# Substitutions in a minibinder against an Eco29kI family endonuclease

The target is an Eco29kI family restriction endonuclease from Streptomyces.

Target sequence: MDDAADTSGRFDPLRRENLERSVQWALESTPAVPLTSFPAAPVEGLYALYYVGSHSLYRPVSSSACAVPIYVGKSLPSGKSRSGMVIRGSMNRRLRTHLRSLEAVHDLDAQDFLVRYLPVDEIWTIGPERLMIGDHRPVWNVVAEGFGVHTQGSGRAGMTPRTFWDELHPGRPQAERQRDAKLSHTELQRAVRQHFARLADD

Starting binder sequence: MSEFLRELDEKLDKIIEELESSDGNLPLLNFEAWKTAFEYLDKAEESGDPELKKKVIEIAYEKVTKVMSIIEKKLQ

Predicted complex (target, then binder):
Amino acid sequence: MDDAADTSGRFDPLRRENLERSVQWALESTPAVPLTSFPAAPVEGLYALYYVGSHSLYRPVSSSACAVPIYVGKSLPSGKSRSGMVIRGSMNRRLRTHLRSLEAVHDLDAQDFLVRYLPVDEIWTIGPERLMIGDHRPVWNVVAEGFGVHTQGSGRAGMTPRTFWDELHPGRPQAERQRDAKLSHTELQRAVRQHFARLADD
Amino acid sequence: MSEFLRELDEKLDKIIEELESSDGNLPLLNFEAWKTAFEYLDKAEESGDPELKKKVIEIAYEKVTKVMSIIEKKLQ
């Protein structure tokens, strides 16, 4: 699909980017609800996490306005049953896994997180997720990566570096026997602070 | 008009009616319009029928442009 010629401010309503922006607008217009009391629904879709706590690294993004996410993610169907039907409910499973991650670490409180979510089929999530990450540059997507990575413990854990997120926020069982991340805890704190300083200058 | 094109036309008109007649959720209605347009456009593309694709484009362009106009007026 070739890129259309620049129309110099004329909006082309049939560009797929416009669909992607419509998904983003719909998501950002949903109410932010506590992650700890997220209503169970067997859906897939797009979601954003917002921080409202007092952790010193995250003061720049902490706001009850819930306008700038700390993390953007999507959930996809987890698989198919024996009959070939798509198994729904992956957003519930993914958000509960995120909740367990926040409960496992020692320096964050799961009560400090809100979620906006939009139930949509998987085919409508990929572009909007990328757009939101580009627009907001959520710190857990672009600096302290690995919050969304859920590796199972194995006999090979000692050869696997911790994610940056796990290096910053110790406590997830998956990281207990992993080796040090490529950046140290102190280096990651500096990177997070520099990230927010750059966003403030824009 | 084929059943396919009629379905597209009817779905988009229903969304437009909801946009015009209520202070409903503008972002969600807007997304539903874009989703509907692209679902039918993708299906027309898969069919390999260029005349069907052309007709889907014509309907979608007209209706989504109208959706955008209604929303712009309500936000301004």

All structures and binding changes described here are computational predictions, not experimental observations.

## Phenylalanine 38 to glutamate

Carrying phenylalanine 38 to glutamate, the binder is predicted to bind far more weakly than the starting design, our first baseline. The ring, on the binder's second helix, lies against the target's Leu14, Arg15, Arg16 and Leu19. With glutamate, no reliable complex emerges. Despite the arginines, this patch seems to want a broad nonpolar surface more than a negative charge.

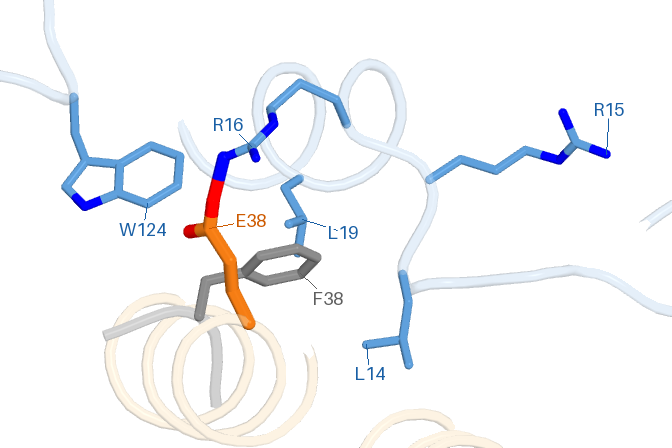
Phenylalanine 38 to glutamate beside target Leu14, Arg15, Arg16 and Leu19, with the old side chain gray, the new one orange and target residues blue. Throughout, dashed lines are the polar contacts of just the one model drawn; the description keeps to bonds found in a majority of the models.

## Isoleucine 57 to tyrosine

What isoleucine 57 to tyrosine does to predicted binding is strengthen it. Isoleucine, on the binder's third helix, only grazes the target's Leu14, whereas tyrosine rests against both Pro13 and Leu14. Its longer reach toward this loop may help. This variant becomes the baseline.

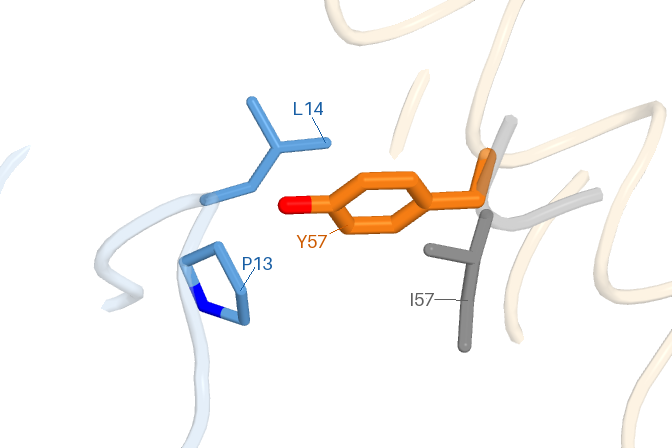
Isoleucine 57 to tyrosine, with target Pro13 and Leu14.

## Proline 27 to arginine

Changing proline 27 to arginine sharply reduces computed binding. The proline, early in the second helix, nestles against the target's Trp25, Ala26 and Ser29, and the variant finds no convincing placement. A long, charged side chain is probably a poor replacement for a compact ring here. Proline stays.

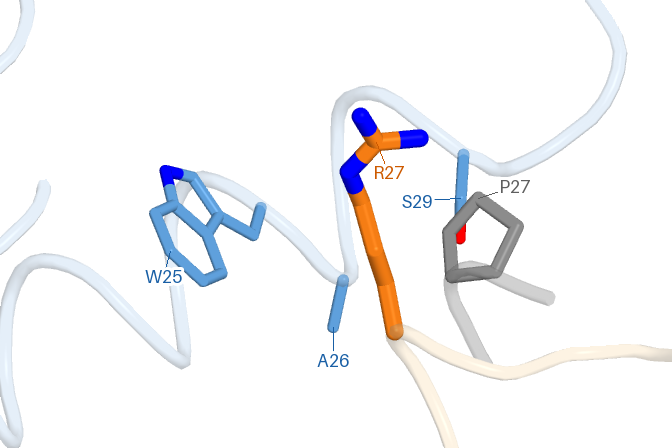
Proline 27 to arginine, with target Trp25, Ala26 and Ser29.

## Leucine 26 to alanine and glutamate 39 to arginine

Together, leucine 26 to alanine and glutamate 39 to arginine weaken predicted affinity. Binder residue 26 just brushes the target's Trp25 in either form. Arg39 keeps the glutamate's contact with target Trp124 and adds a salt bridge to Asp121, but the binder's Leu75 leaves Trp25. The new charge pair does not ensure a net gain, though neither substitution can be blamed individually. Both are dropped.

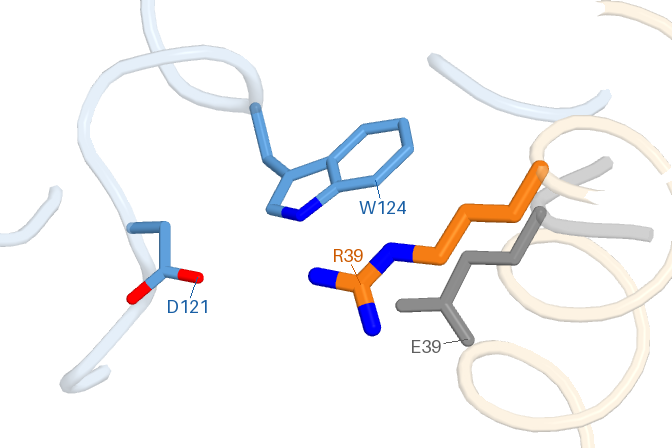
Glutamate 39 to arginine, with target Asp121 and Trp124.

## Phenylalanine 31 to lysine

If the binder takes on phenylalanine 31 to lysine, its engagement with the target is expected to be severely impaired. This second-helix ring covers the target's Leu19, Ser22, Val23 and Val120, and with lysine the binding mode becomes uncertain. Burying a charge on that largely nonpolar surface is presumably costly. The baseline stands.

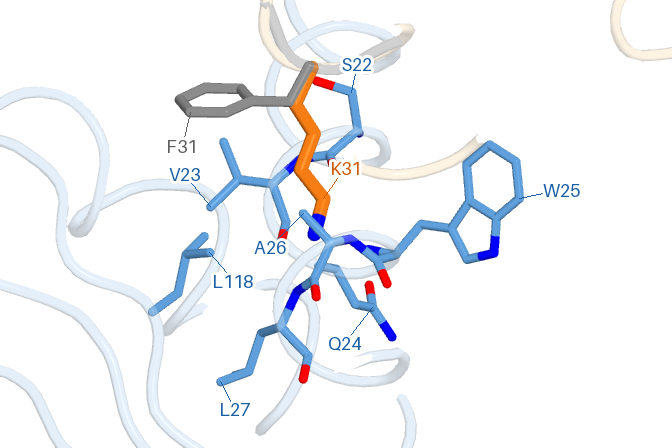
Phenylalanine 31 to lysine, laid onto the baseline pose, near target Ser22, Val23, Ala26 and Leu118.

## Asparagine 30 to glutamine

With asparagine 30 to glutamine, modelled binding falls below the baseline. The longer amide keeps its contact with the target's Trp25 and also reaches Ser22, which the binder's Trp34 no longer touches. Farther off, binder Ala60 settles against target Leu14, and binder Tyr61 meets and hydrogen-bonds to target Arg10. These gains leave the decline unexplained, although glutamine may crowd Trp34. Asparagine is retained.

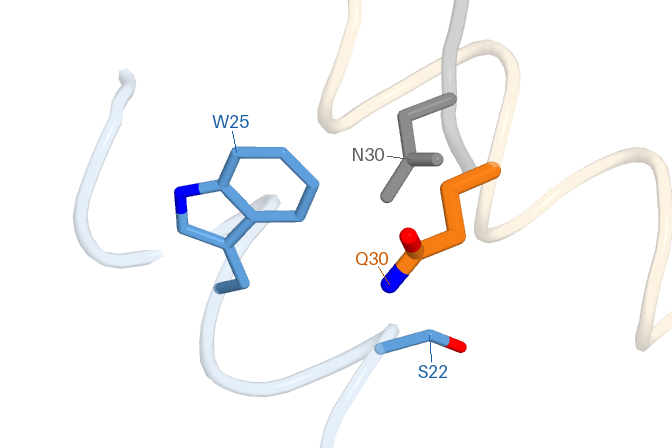
Asparagine 30 to glutamine, with target Ser22 and Trp25.

## Tryptophan 34 to asparagine

Replacing tryptophan 34 with asparagine leaves predicted binding about as it is. From the middle of the second helix, the indole spans the target's Leu14, Asn18, Leu19 and Ser22; asparagine keeps only Leu19 and Ser22. The binder's Phe31 loses Leu19, but its Phe38, Ala60 and Val64 pick up target Trp124, Leu14 and Pro13, respectively. This resettling may offset the missing ring. The baseline is unchanged.

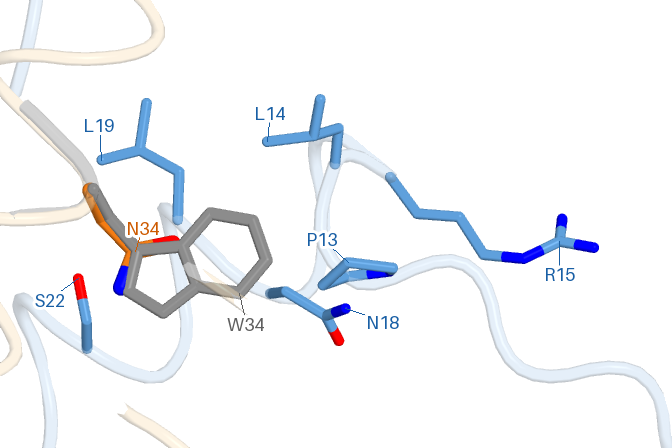
Tryptophan 34 to asparagine, with target Leu14, Asn18, Leu19 and Ser22.

## Alanine 60 to isoleucine

What alanine 60 to isoleucine does, basically, is reduce computed binding. The alanine, on the third helix, skims the target's Leu14, while isoleucine presses on Pro13 instead. The branched side chain may hold the helix awkwardly against the loop, though the contacts alone do not establish this. Alanine stays.

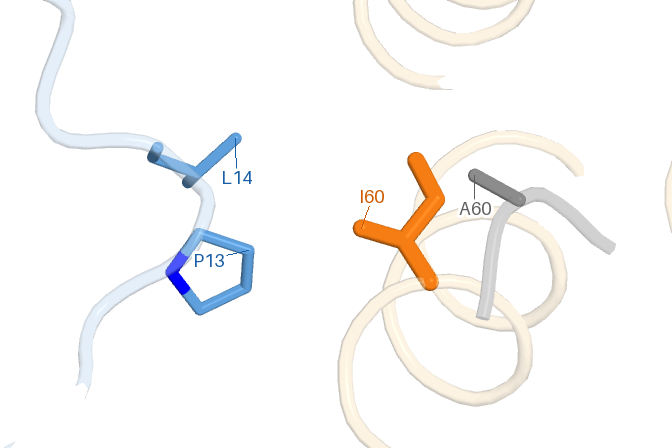
Alanine 60 to isoleucine, with target Pro13 and Leu14.

## Lysine 35 to tyrosine and tyrosine 57 to leucine

Combining lysine 35 to tyrosine with tyrosine 57 to leucine greatly weakens predicted affinity. In the baseline, Lys35 on the second helix lies along the target's Trp124, and Tyr57 meets Pro13 and Leu14. The variant has no dependable pose. A rigid ring may fit poorly where flexible lysine sits, but the two effects cannot be separated, and neither substitution is kept.

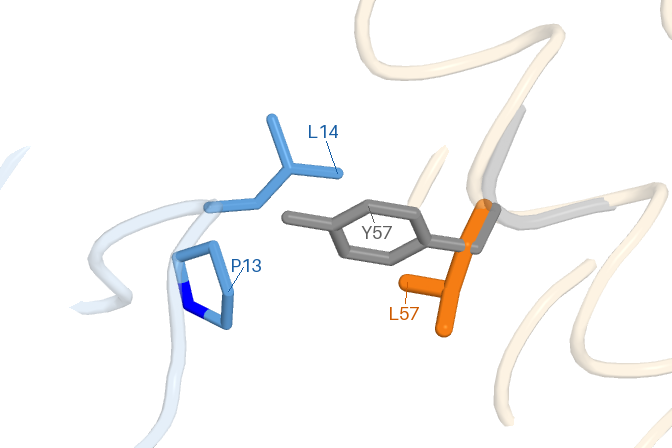
Tyrosine 57 to leucine, laid onto the baseline pose, with target Pro13 and Leu14.

## Leucine 75 to aspartate

With leucine 75 to aspartate, engagement with the target is expected to be preserved. The leucine, at the end of the third helix, touches the target's Trp25, while aspartate makes no lasting contact. This peripheral packing seems to contribute little. With nothing gained, the baseline stands.

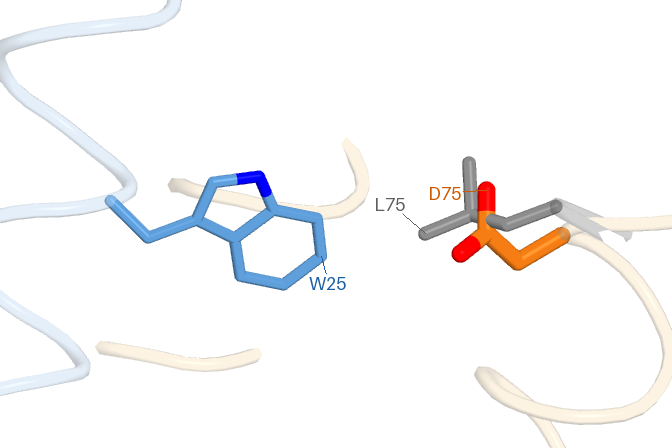
Leucine 75 to aspartate, with target Trp25.

## Phenylalanine 31 to leucine and alanine 60 to tyrosine

Carrying phenylalanine 31 to leucine and alanine 60 to tyrosine, the binder is predicted to fall far below the baseline. Phe31 normally covers the target's Leu19, Ser22, Val23 and Val120, and Ala60 sits just off Leu14; the variant cannot be placed with confidence. Leucine may fit its patch poorly, or tyrosine may be too bulky, in keeping with the isoleucine result at 60. Both are discarded.

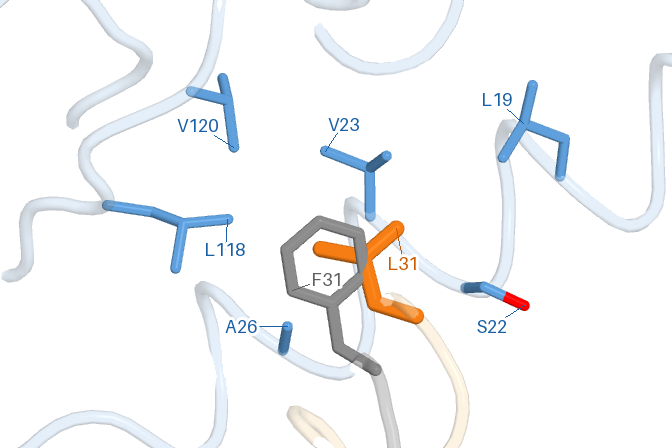
Phenylalanine 31 to leucine, with target Leu19, Ser22, Val23 and Val120.

## Tyrosine 57 to glutamate

Swapping tyrosine 57 for glutamate makes little difference to modelled binding. Glutamate gives up the target's Pro13 and only grazes Leu14, while the binder's Ala60 closes onto Leu14. Glutamate makes as little contact as the original isoleucine, yet matches tyrosine, so ring packing alone cannot explain the earlier gain. Tyrosine remains in the baseline.

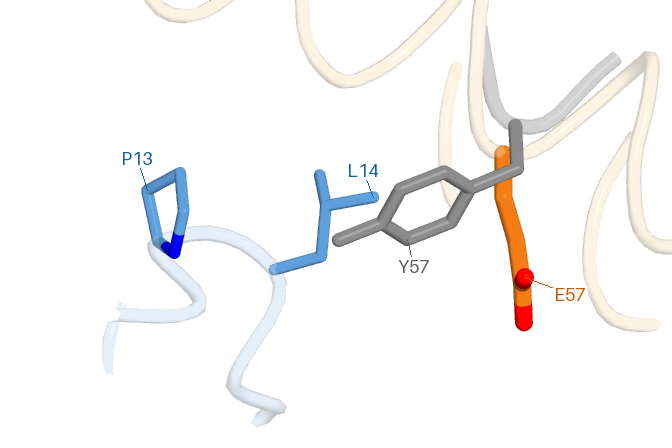
Tyrosine 57 to glutamate, with target Pro13 and Leu14.

## Leucine 28 to tyrosine

Leucine 28 to tyrosine essentially leaves computed binding where it is. This second-helix leucine makes only glancing contact with the target's Ala26 and Leu118, and tyrosine has no persistent partner. The position appears too marginal for the larger ring to matter, and leucine is kept.

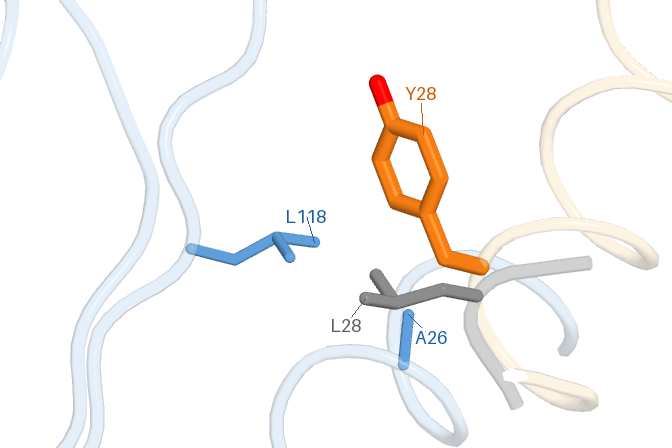
Leucine 28 to tyrosine, with target Ala26 and Leu118.

## Phenylalanine 38 to leucine

As for phenylalanine 38 to leucine, it weakens predicted affinity drastically. The ring's seat on the target's Leu14, Arg15, Arg16 and Leu19 gives way to an ill-defined complex, as with glutamate. Hydrophobicity alone is apparently not enough: the site probably needs the size and flat face of the ring. Phe38 stays.

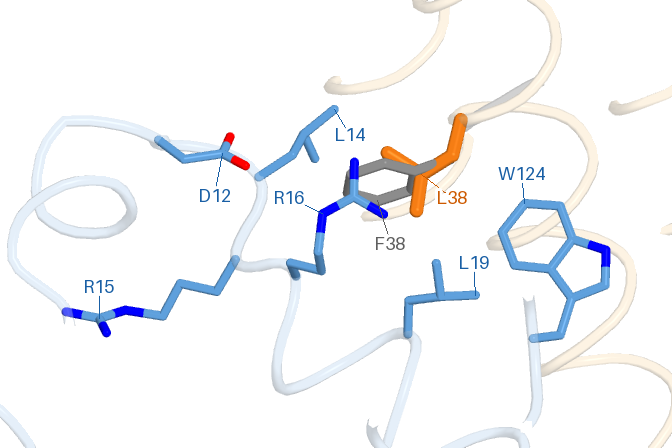
Phenylalanine 38 to leucine, laid onto the baseline pose, with target Leu14, Arg15, Arg16 and Leu19.

## Leucine 75 to lysine

If the binder takes on leucine 75 to lysine, its predicted engagement holds roughly steady. Lysine lies against the target's Trp25 as leucine does, plausibly through its aliphatic stem. Since aspartate is tolerated too, this position seems indifferent to charge. The baseline keeps leucine.

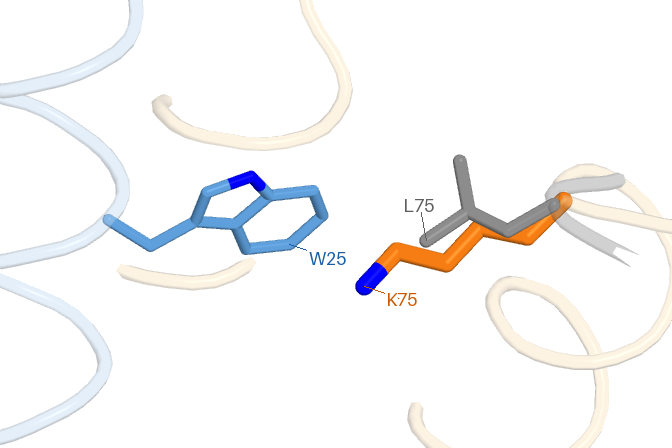
Leucine 75 to lysine, with target Trp25.

## Tryptophan 34 to tyrosine

Carrying tryptophan 34 to tyrosine, the binder improves on the baseline in predicted binding. Tyrosine retains the target's Asn18, Leu19 and Ser22 but releases Leu14. The binder's Ala60 now rests on Leu14, and its Met68 on target Phe11 and Pro13. A smaller ring may let the third helix settle while preserving the Asn18 contact that asparagine loses. This variant becomes the baseline.

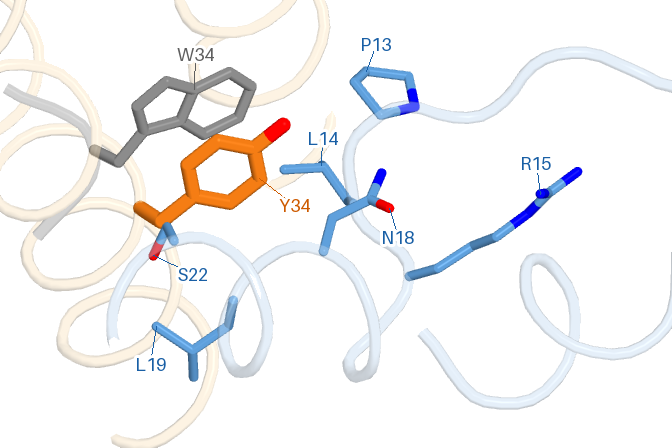
Tryptophan 34 to tyrosine, with target Leu14, Asn18, Leu19 and Ser22.

## Phenylalanine 31 to methionine and glutamate 39 to methionine

What phenylalanine 31 to methionine and glutamate 39 to methionine jointly do to computed binding is strengthen it. Met31 keeps the target's Ser22 and Val23, and trades Leu19 and Val120 for Ala26 and Leu118. Met39 has only a faint contact with target Trp124, where glutamate rested against it, and the binder's Phe38 picks up target Arg15 again.

Flexible like lysine but uncharged, and longer than leucine, methionine may mould well to the patch beneath residue 31. The gain nevertheless belongs to the pair, and both enter the baseline.

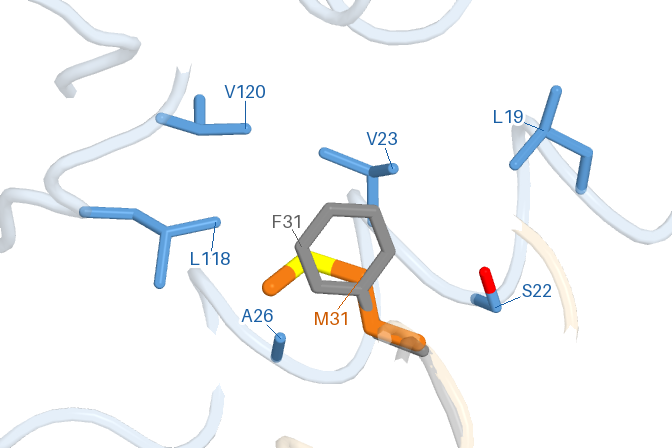
Phenylalanine 31 to methionine, with target Leu19, Ser22, Val23, Ala26, Leu118 and Val120.

## Proline 27 to leucine

Changing proline 27 to leucine cuts predicted binding sharply. Proline's fit against the target's Trp25, Ala26 and Ser29 is replaced by no trustworthy arrangement. Because nonpolar leucine fares as badly as arginine, the likely requirement is proline's compact shape or its constraint on the backbone near the helix start. Proline is retained.

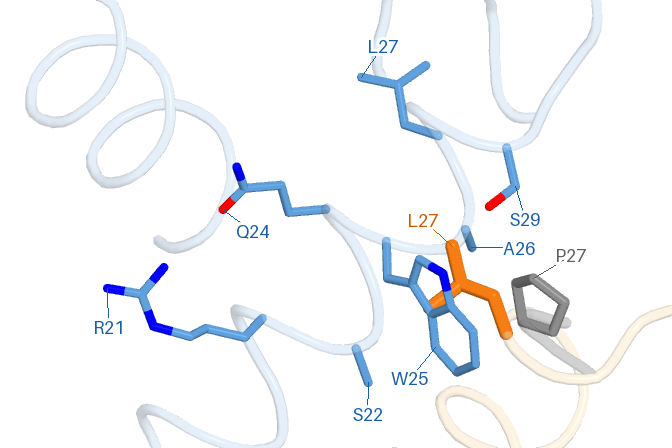
Proline 27 to leucine, laid onto the baseline pose, with target Trp25, Ala26 and Ser29.

## The resulting design

The best design carries isoleucine 57 to tyrosine, tryptophan 34 to tyrosine, phenylalanine 31 to methionine and glutamate 39 to methionine. It is predicted to bind far better than the starting design, with a confidently modelled interface. In this complex, Tyr57 touches the target's Leu14 and hydrogen-bonds to Asp12, while Met39 makes no appreciable contact.

Final binder sequence: MSEFLRELDEKLDKIIEELESSDGNLPLLNMEAYKTAFMYLDKAEESGDPELKKKVYEIAYEKVTKVMSIIEKKLQ

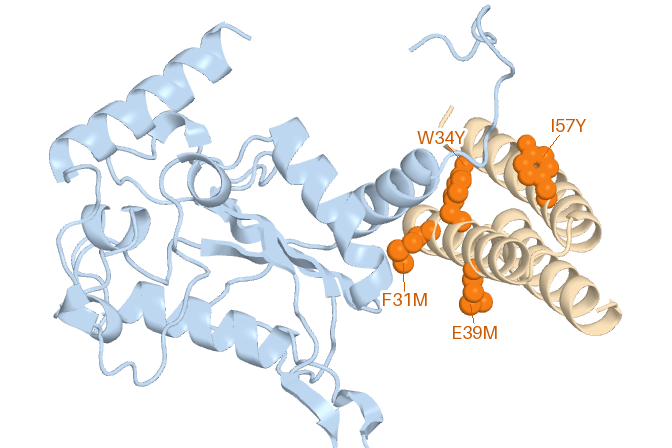
The final complex, with the target pale blue, the binder pale orange and the side chains that differ from the start as orange spheres.

## What this target wants from a binder

The predictions favor a mostly nonpolar face on the binder's second helix, laid along the target helix from Arg16 to Ser29. They call for proline at binder position 27, against target Trp25, and phenylalanine at 38, against Leu14 through Arg16 and Leu19. Between these, position 31 suits an uncharged side chain with reach, the best design using methionine alongside Met39. Tyrosine is preferred at 34, and asparagine over glutamine at 30. The binder's Lys35 on target Trp124 and its Asp42 salt bridge to Arg16 persist, though neither is tested alone.

On the binder's third helix, the predictions favor a small residue at 60 and tyrosine or glutamate at 57, facing the target's Pro13 and Leu14. Binder Tyr61, Val64 and Met68 also cover that loop, and Ile71 meets Trp25, but their preferences are untested. Positions 28 and 75 tolerate the changes tried.

The changes to avoid, on these predictions, are replacing Pro27, removing the ring at 38, placing a charge at 31 and adding bulk at 60. An extra contact, even a salt bridge or hydrogen bond, does not by itself promise better computed binding.